The target is the molybdopterin synthase sulfur carrier subunit from an Acidobacteriota bacterium.

Target sequence: MKVTMRYFARVAELTGCQDQQLELAPGTTAGQALAEVARRHPALGATGFSPLLAVNREHAAASRVLADGDEVAIFPPVSGG

Starting antibody Fv, with VH and VL each numbered sequentially: VH: QVQLVQSGAEVKKPGSSVKVSCKASGGSISKYIISWVRQAPGQGLEWMGWIYPKFGVTNYAQKFQGRVIITADESSNTAYMELNSLKSEDTAVYYCAKELTYVDYGSRPKYYTFFDIWGQGTMVTVSS VL: DIVLTQTPLSLPVSLGDQASISCRSSQSLLNSEGETNLHWYLQKPGQSPKLLIYKVSSRASGVPDRFSGSGSGTDFTLKISRVEAEDLGVYFCSQFYYNQPPTFGAGTKLELK

The two are predicted to dock like this:
């Protein structure tokens, strides 16, 4: 299946791009997609923060199963929390 | 250089559980994806699952889903694999292994992932 | 899951022989990004596996140039030009096709005749 990754703020700086198409196995979760992004962009794994996830513009748990054509956003947590 | 040192051999009865540890040195375990791979006597290698401690993400092979729990403790720099409801066919050497992603910089970057560092293995014997 | 089939499963040799090990994948390992994650490990007796070849043909650090890997798509080969005693053990091909469970071939035992 194919998904569109979206990277925001510090995450976009660490990946060097604002978006990316990924091909993923059926049944891949949002957290597993994050791991694939971190494999491709090691600077993301070295950060002092844990990124947040959204699927189709709604906040999602790492366990959220992805579907073909989904948009997966990765962004830093907002301080103050 | 990262090194992975595993806990010692265990003898278990059917129906019990085992928890194998994998302590990292030379680097923080939270930065790496750690896989568990087993090898029954005289057999090949079978991937069980991985953990990415930094992001709190796991992935389990379907064969082990519901029986395996992979965790990590950053304070002790240690990953763990727990296998429940043991059967005699679970007798194997259990390895932890660290992923490395190699980047080939050409006109477009290409990414290659493999297990670059392996623990020494932990023999788990399941017998009556 | 992607199945890797190694042949032969046992390869008896004399020291100094050439050796050739085949790994065939149930699907192409060339992904849409042009990446082929086919790797080889050597497991010497009583030891854990060690990376030998990555990215089809690239030797890991410290691996002598008598080892060579080749292939594409579904068919891959590991060759040893002159077998030495330190080369004895079990050779595994493995795949890391992105976002799928990694799998291994059943292994090829390189052993003395």
């Amino acid at each position: 299946m194919k998904v569109t990754m979206r990277y925001f703020a510090r995450v976009a700086e660490l990946t060097g791009c604002q978006d990316q198409q990924l091909e993923l196995a059926p049944g891949t979760t949002a957290g597993q997609a994050l791991a694939e992004v971190a494999r491709r962009h090691p600077a993301l794994g070295a950060t002092g923060f844990s990124p947040l996830l959204a699927v189709n513009r709604e906040h999602a748990a790492a366990s959220r199963v992805l579907a073909d054509g989904d948009e997966v956003a990765i962004f830093p947590p907002v301080s103050g929390g | 250089q990262v090194q992975l040192v595993q806990s010692g051999a265990e003898v278990k009865k059917p129906g019990s559980s085992v928890k194998v540890s994998c302590k990292a040195s030379g680097g923080s375990i939270s930065k790496y994806i750690i896989s568990w791979v087993r090898q029954a006597p005289g057999q090949g290698l079978e991937w069980m699952g991985w953990i990415y401690p930094k992001f709190g993400v796991t992935n389990y092979a379907q064969k082990f889903q519901g029986r395996v729990i992979i965790t990590a403790d950053e304070s002790s720099n240690t990953a763990y694999m727990e296998l429940n409801s043991l059967k005699s066919e679970d007798t194997a050497v259990y390895y932890c292994a660290k992923e490395l992603t190699y980047v080939d910089y050409g006109s477009r970057p290409k990414y290659y992932t493999f297990f670059d560092i392996w623990g020494q293995g932990t023999m788990v014997t399941v017998s009556s | 899951d992607i199945v890797l089939t190694q042949t032969p499963l046992s390869l008896p040799v004399s020291l100094g022989d050439q050796a050739s090990i085949s790994c065939r994948s149930s699907q192409s390992l060339l992904n849409s990004e042009g990446e082929t994650n086919l790797h080889w490990y050597l497991q010497k007796p009583g030891q854990s596996p060690k990376l030998l070849i990555y990215k089809v043909s690239s030797r890991a650090s410290g691996v002598p140039d008598r080892f060579s890997g080749s292939g594409s798509g579904t068919d891959f080969t590991l060759k040893i030009s002159r077998v030495e005693a330190e080369d004895l053990g079990v050779y595994f091909c493995s795949q890391f096709y992105y976002n799928q469970p990694p799998t291994f071939g059943a292994g090829t035992k390189l052993e003395l005749k």

All structures and binding outcomes here are computed, and none has been measured.

## Step 1: VH 33, 59 and 111

VH Ile33 rests against target Arg39, VH Asn59 hydrogen-bonds to target Gln32, and VH Tyr111 lies against target Arg40. What happens with VH I33R, N59Y and Y111L together?

Result: The combination is strongly disfavored by the calculation, and the starting design stays. No reliable pose emerges, so the new contacts are unknown. An arginine beside target Arg39 could cause charge repulsion, but its effect cannot be separated from the other substitutions.

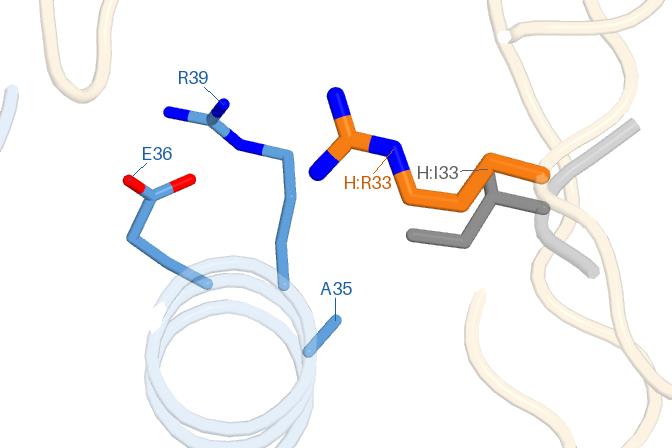
VH I33R near target Ala35, Glu36 and Arg39, with the old side chain gray, the new one orange and target residues blue. Dashes in these pictures mark polar contacts in a single prediction; some don't hold up in repeat predictions, and the text doesn't count them.

## Step 2: VH 52 and VL 98

VH Tyr52 covers Ala35 and Ala38 on a target helix, while VL Tyr98 touches target Glu23. How do VH Y52M and VL Y98F fare?

Result: The calculation disfavors the pair, which is dropped. The binder's placement is uncertain. Methionine replaces a flat ring with a flexible chain and phenylalanine removes a hydroxyl, and either change might be responsible.

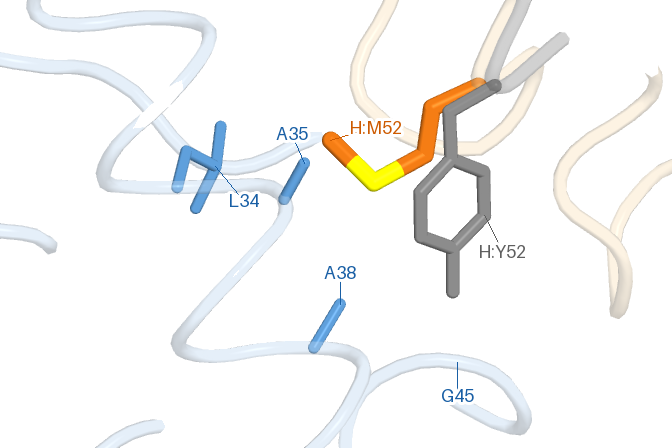
VH Y52M with target Leu34, Ala35, Ala38 and Gly45.

## Step 3: VH 99 and VL 35

VH Glu99 forms a salt bridge with target Arg39, as VL Glu35 does with target Arg40. What follows from VH E99K and VL E35K?

Result: This variant is strongly disfavored and has no dependable pose. The likely reason is electrostatic, since both substitutions put a positive charge where a negative one complements a target arginine.

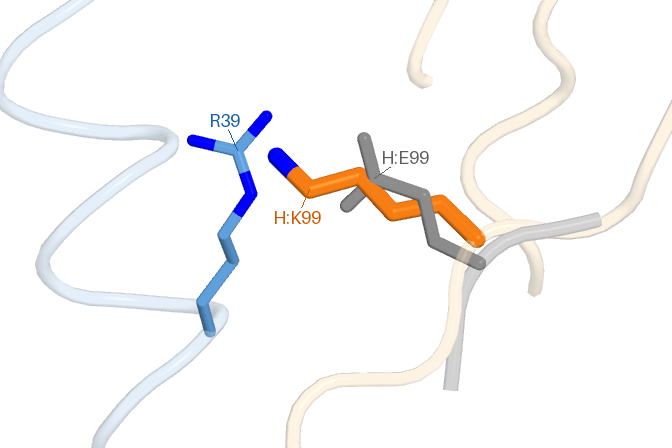
VH E99K overlaid on the earlier design's pose, with target Arg39.

## Step 4: VH 33 and 111, VL 98

VH Ile33, VH Tyr111 and VL Tyr98 contact target Arg39, Arg40 and Glu23, respectively. What is the effect of VH I33V, VH Y111L and VL Y98T?

Result: The calculation strongly disfavors the set and cannot place it with confidence. Each new side chain is smaller, so the binder may lose packing against these long, charged target residues.

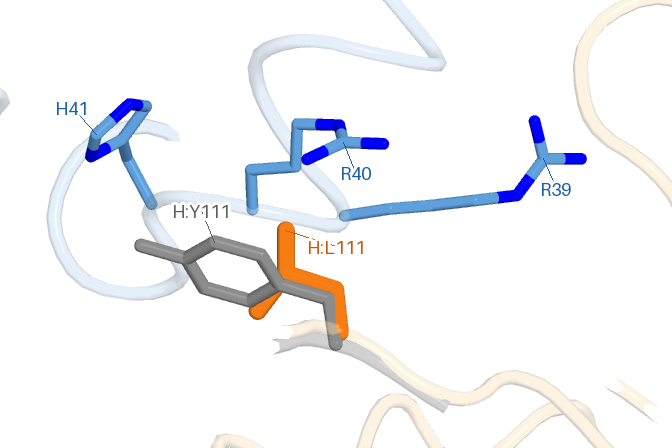
VH Y111L overlaid on the earlier design's pose, with target Arg39, Arg40 and His41.

## Step 5: VH 52 and 114, VL 99

VH Tyr52 sits on target Ala35 and Ala38, and VH Phe114 makes no consistent target contact. VL Asn99 hydrogen-bonds to the backbone of target Glu23 and touches target Leu24 and Glu36. What do VH Y52M, VH F114Y and VL N99G do?

Result: They are disfavored, leaving the starting design in place. The pose is too uncertain to supply an explanation. VH Y52M also appears in step 2, which makes it a suspect, although it is never tested alone.

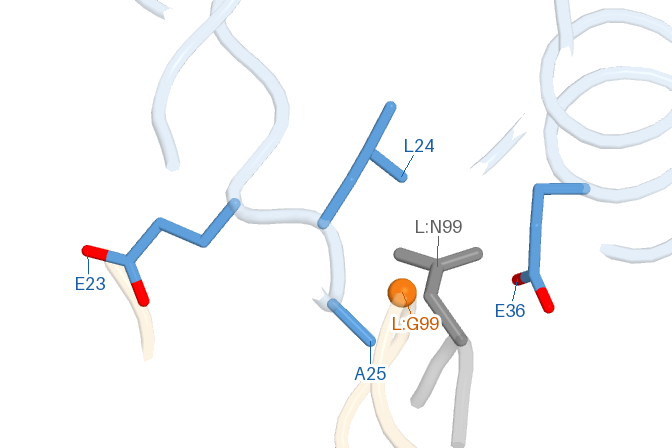
VL N99G with target Glu23, Leu24, Ala25 and Glu36.

## Step 6: VH 52 and 59, VL 32

VH Tyr52 contacts target Ala35 and Ala38, while VH Asn59 and VL Ser32 hydrogen-bond to target Gln32 and Glu23, respectively. How does the design respond to VH Y52N, VH N59Y and VL S32E?

Result: The calculation is roughly indifferent, and the substitutions are not kept. VH Asn52 only grazes target Ala35, and VH Tyr59 meets target Gln32 without the hydrogen bond. VL Glu32 gains a salt bridge to target Lys2 but sits near the like charge of target Glu23. Gains and losses may cancel.

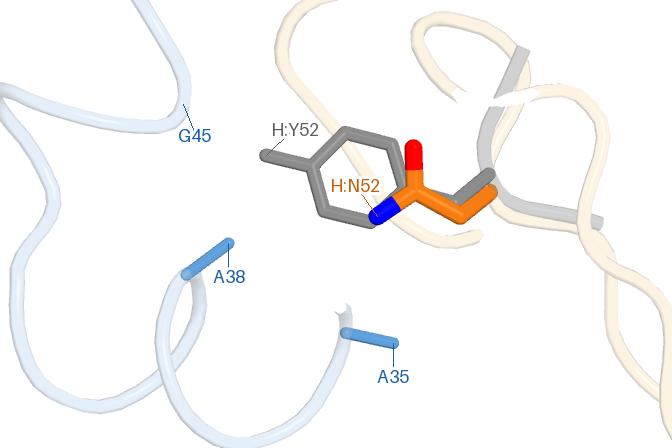
VH Y52N with target Ala35, Ala38 and Gly45.

## Step 7: VH 102

VH Tyr102, in CDR-H3, has no lasting contact with the target. What does VH Y102E do on its own?

Result: It is strongly favored by the calculation and gives the best design so far. VH Glu102 has no lasting contact either, and the salt bridge between VL Glu35 and target Arg40 disappears, so the contacts do not explain the gain. A change in loop shape or longer-range attraction to the target's arginines is possible.

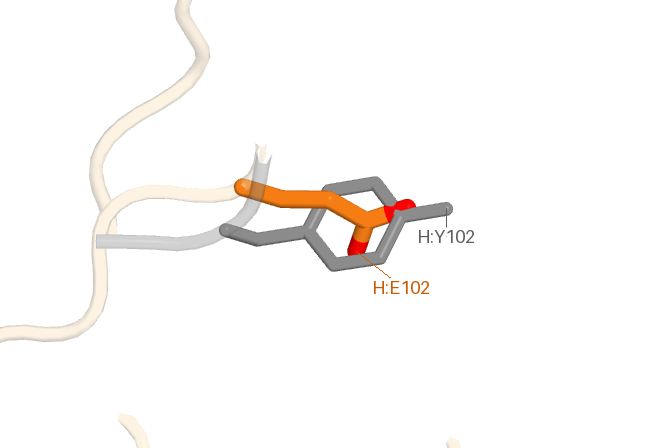
VH Y102E, with no target residue near enough to be drawn.

## Step 8: VH 54 and VL 99

In the best design so far, VH Lys54 touches target Gly45 and hydrogen-bonds to the backbone of target Thr47. VL Asn99 rests on target Leu24. What comes of VH K54T and VL N99H?

Result: The pair is disfavored and set aside. VH Thr54 bonds to the backbone of target Gly45 instead, and VL His99 contacts target Glu36. Elsewhere, VL Glu33 comes close to target Glu23. That repulsion, or the loss of the earlier contacts, may account for the decline.

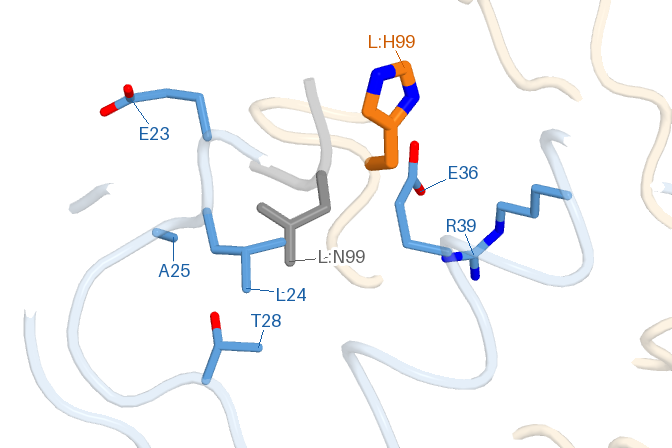
VL N99H with target Glu23, Leu24, Ala25, Thr28, Glu36 and Arg39.

## Step 9: VH 55 and 111

VH Phe55 nestles against target Leu34, Ala38 and Pro51, and VH Tyr111 against target Arg40. What if VH F55Y adds a hydroxyl while VH Y111F removes one?

Result: The calculation strongly disfavors the exchange and finds no trustworthy pose. A hydroxyl at VH 55 may suit the nonpolar patch poorly, or the one at VH 111 may be needed. This step cannot distinguish the two.

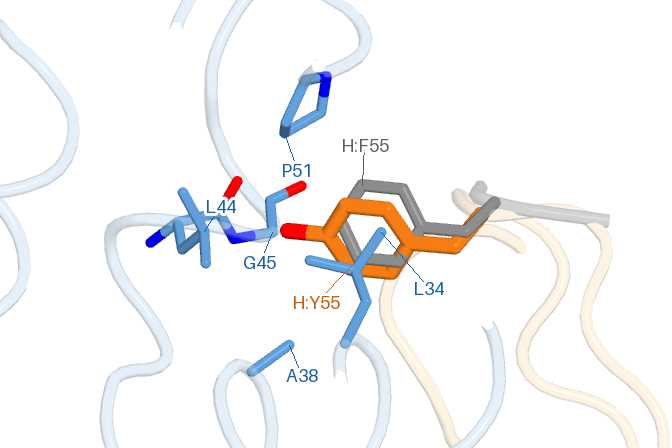
VH F55Y overlaid on the earlier design's pose, with target Leu34, Ala38, Leu44, Gly45 and Pro51.

## Step 10: VH 99 and VL 100

VH Glu99 pairs with the charge of target Arg39, while VL Gln100 just brushes target Ala25. How do VH E99W and VL Q100L compare?

Result: They are strongly disfavored, with no clear binding arrangement. Tryptophan is bulky and cannot form the salt bridge. Together with step 3, this suggests that the acid at VH 99 matters, though both steps include another substitution.

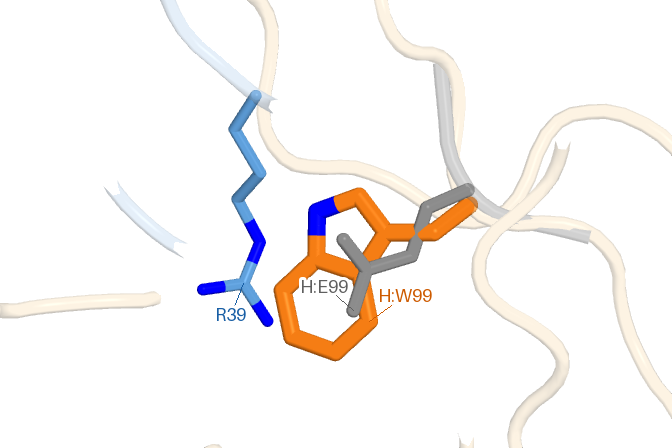
VH E99W overlaid on the earlier design's pose, with target Arg39.

## Step 11: VH 52 and 100, VL 99

VH Tyr52 lies over target Ala35 and Ala38, VH Leu100 has no regular target contact, and VL Asn99 touches target Leu24. What happens with VH Y52F, VH L100G and VL N99L?

Result: The set is strongly disfavored, even though contacts are added. VH Phe52 keeps both alanines, VL Leu99 adds target Glu36, VH Phe55 reaches target Gly45, and VL Glu35 regains its salt bridge. However, VH Thr101 leaves target Arg39. Glycine may loosen CDR-H3, but the contacts alone do not settle the cause.

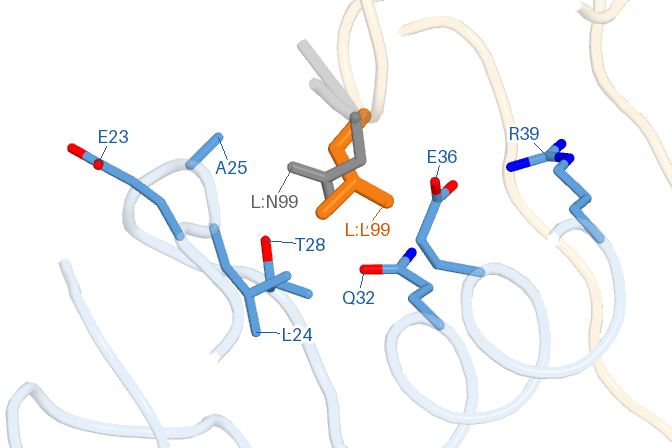
VL N99L with target Glu23, Leu24, Ala25, Thr28, Gln32, Glu36 and Arg39.

## Step 12: VH 101

VH Thr101 leans against target Arg39. What is the effect of VH T101A alone?

Result: The calculation disfavors it, so threonine stays. Alanine scarcely reaches target Arg39, and VH Trp50 loses its contact with target Gln32. The larger threonine probably supplies packing or loop support that a methyl group cannot.

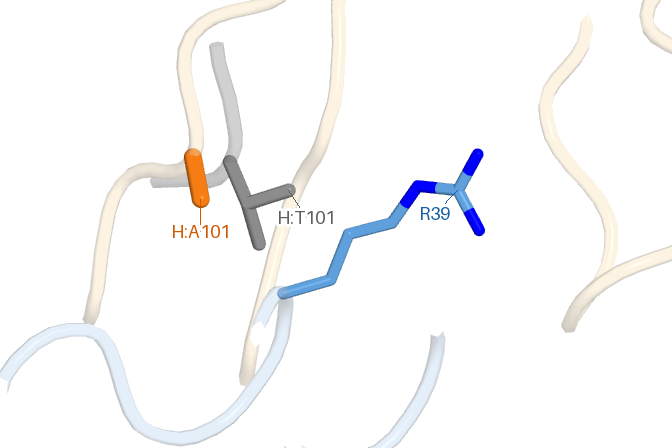
VH T101A with target Arg39.

## Step 13: VH 52 and 111

VH Tyr52 meets target Ala35 and Ala38, and VH Tyr111 meets target Arg40. How do VH Y52F and Y111N fare together?

Result: This pair is strongly disfavored. VH Phe52 retains its packing, but VH Asn111 only skims target Arg39 and Arg40. VH Thr101 loses target Arg39, while VH Pro109 picks up target His41. Losing the ring at VH 111 is a plausible cause, although Y52F, also present in step 11, may contribute.

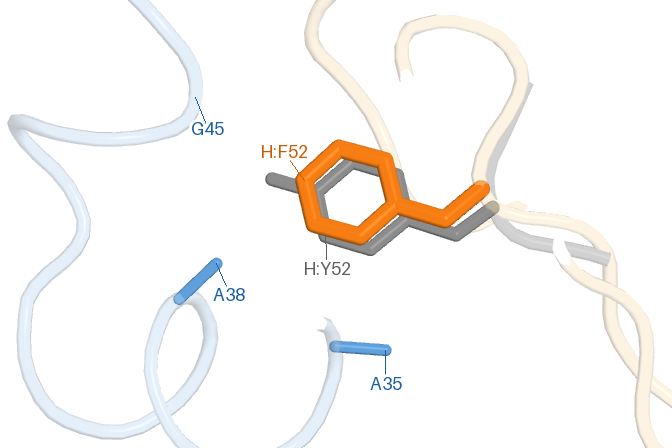
VH Y52F with target Ala35, Ala38 and Gly45.

## Step 14: VH 55 and VL 96

VH Phe55 contacts target Leu34, Ala38 and Pro51, and VL Phe96 sits against target Arg39. What follows from VH F55P and VL F96L?

Result: The calculation strongly disfavors them and leaves the pose unresolved. Both substitutions remove an aromatic ring from the interface, which probably costs packing. Proline may also distort the CDR-H2 backbone.

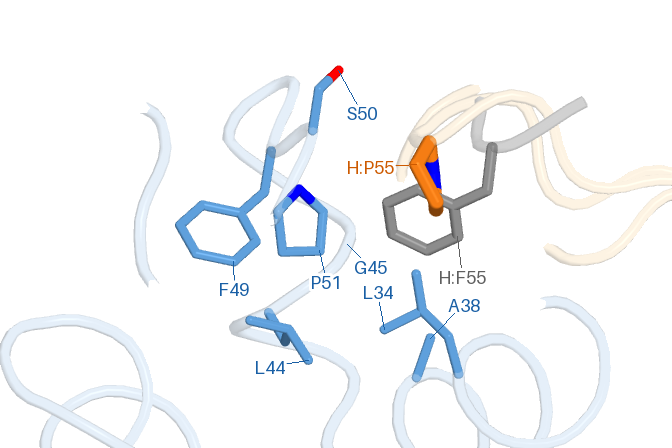
VH F55P with target Leu34, Ala38, Leu44, Gly45, Phe49, Ser50 and Pro51.

## Step 15: VH 103 and VL 99

VH Val103 makes no consistent target contact, and VL Asn99 touches target Leu24. What do VH V103I and VL N99S do?

Result: The pair is favored by the calculation and joins VH Y102E in the best design so far. VH Ile103 lightly touches target Arg40 and Pro42. VL Ser99 keeps target Leu24 and hydrogen-bonds to target Thr28 and the backbone of target Ala25. A small hydroxyl side chain may fit this polar spot well, though isoleucine's extra reach could also help.

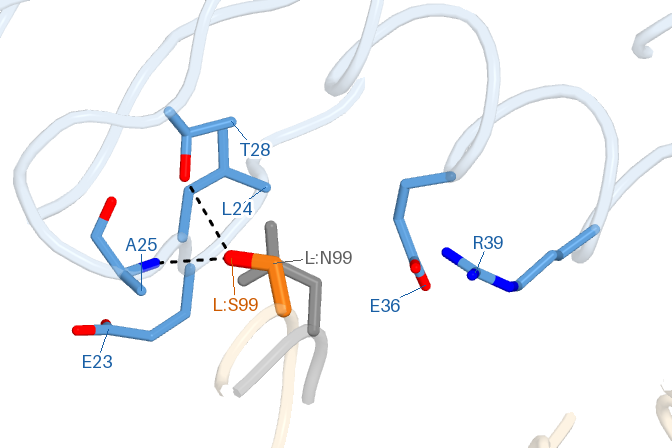
VL N99S with target Glu23, Leu24, Ala25, Thr28, Glu36 and Arg39.

## Step 16: VH 100, VL 101 and 102

VH Leu100, VL Pro101 and VL Pro102 all lack steady contact with the target. How does the design respond to VH L100Q, VL P101S and VL P102L?

Result: The calculation favors the set, and it is carried forward. None of the new residues engages the target consistently. Elsewhere, VH Trp50 gains target Arg39, VH Asn59 hydrogen-bonds to target Gln32, and VH Phe55 trades target Leu44 for Gly45. VH Thr101 loses target Arg39, and VL Ser99 loses target Leu24. The effect is probably indirect, through reshaped loops.

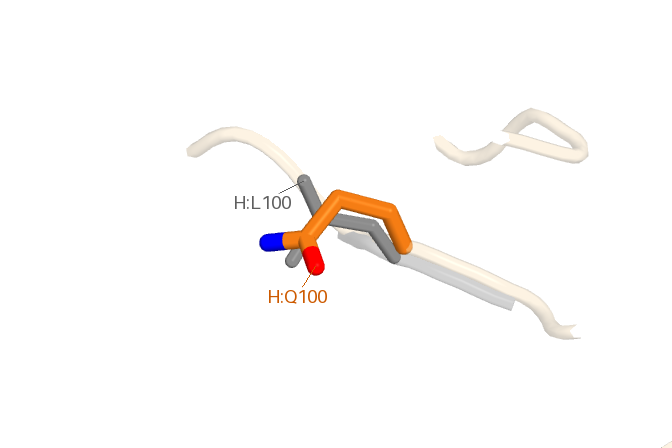
VH L100Q, with no target residue near enough to be drawn.

## The final design

The best design overall comes from step 16 and is strongly favored over the start, with a confidently predicted interface. It carries VH L100Q, Y102E and V103I, plus VL N99S, P101S and P102L.

Final sequence: VH: QVQLVQSGAEVKKPGSSVKVSCKASGGSISKYIISWVRQAPGQGLEWMGWIYPKFGVTNYAQKFQGRVIITADESSNTAYMELNSLKSEDTAVYYCAKEQTEIDYGSRPKYYTFFDIWGQGTMVTVSS VL: DIVLTQTPLSLPVSLGDQASISCRSSQSLLNSEGETNLHWYLQKPGQSPKLLIYKVSSRASGVPDRFSGSGSGTDFTLKISRVEAEDLGVYFCSQFYYSQSLTFGAGTKLELK

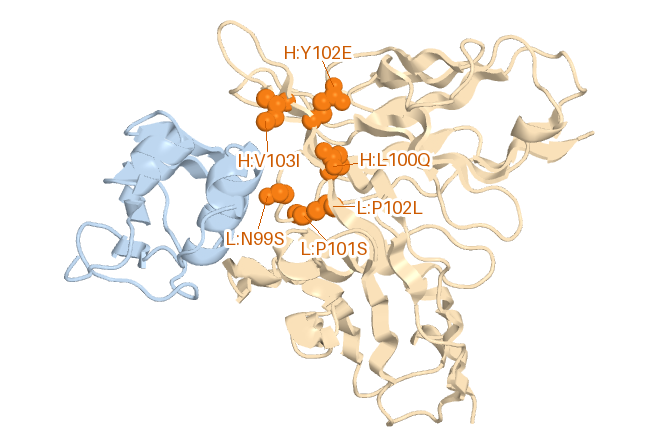
The final complex, with the target pale blue, the binder pale orange and side chains that differ from the start as orange spheres.

## What this target wants

The predictions favor a binder that meets target Arg39 and Arg40 with negative charge and broad packing. In the final model, VH Glu99 and VL Glu35 supply the salt bridges, while VH Ile33, Trp50 and Tyr111 lie against the arginines. VH Tyr111 also hydrogen-bonds to the backbone of target Arg40, and every variant replacing it is strongly disfavored.

On the nonpolar surface, the favored design keeps aromatic rings: VH Tyr52 over target Ala35 and Ala38, and VH Phe55 against target Leu34, Gly45 and Pro51. The case for VH Tyr52 is weaker, since one variant with asparagine there comes out about even. Small polar side chains serve the polar sites, with VH Asn59 bonding to target Gln32, VL Ser32 to target Glu23, and VL Ser99, in the final model, to target Glu36 and Arg39.

The predictions argue against positive charges facing the arginines, smaller side chains at VH 101 or 111, and replacing VH Phe55, though only VH T101A isolates one of these effects. They also reward some changes to loop residues without steady target contact, most clearly glutamate at VH 102.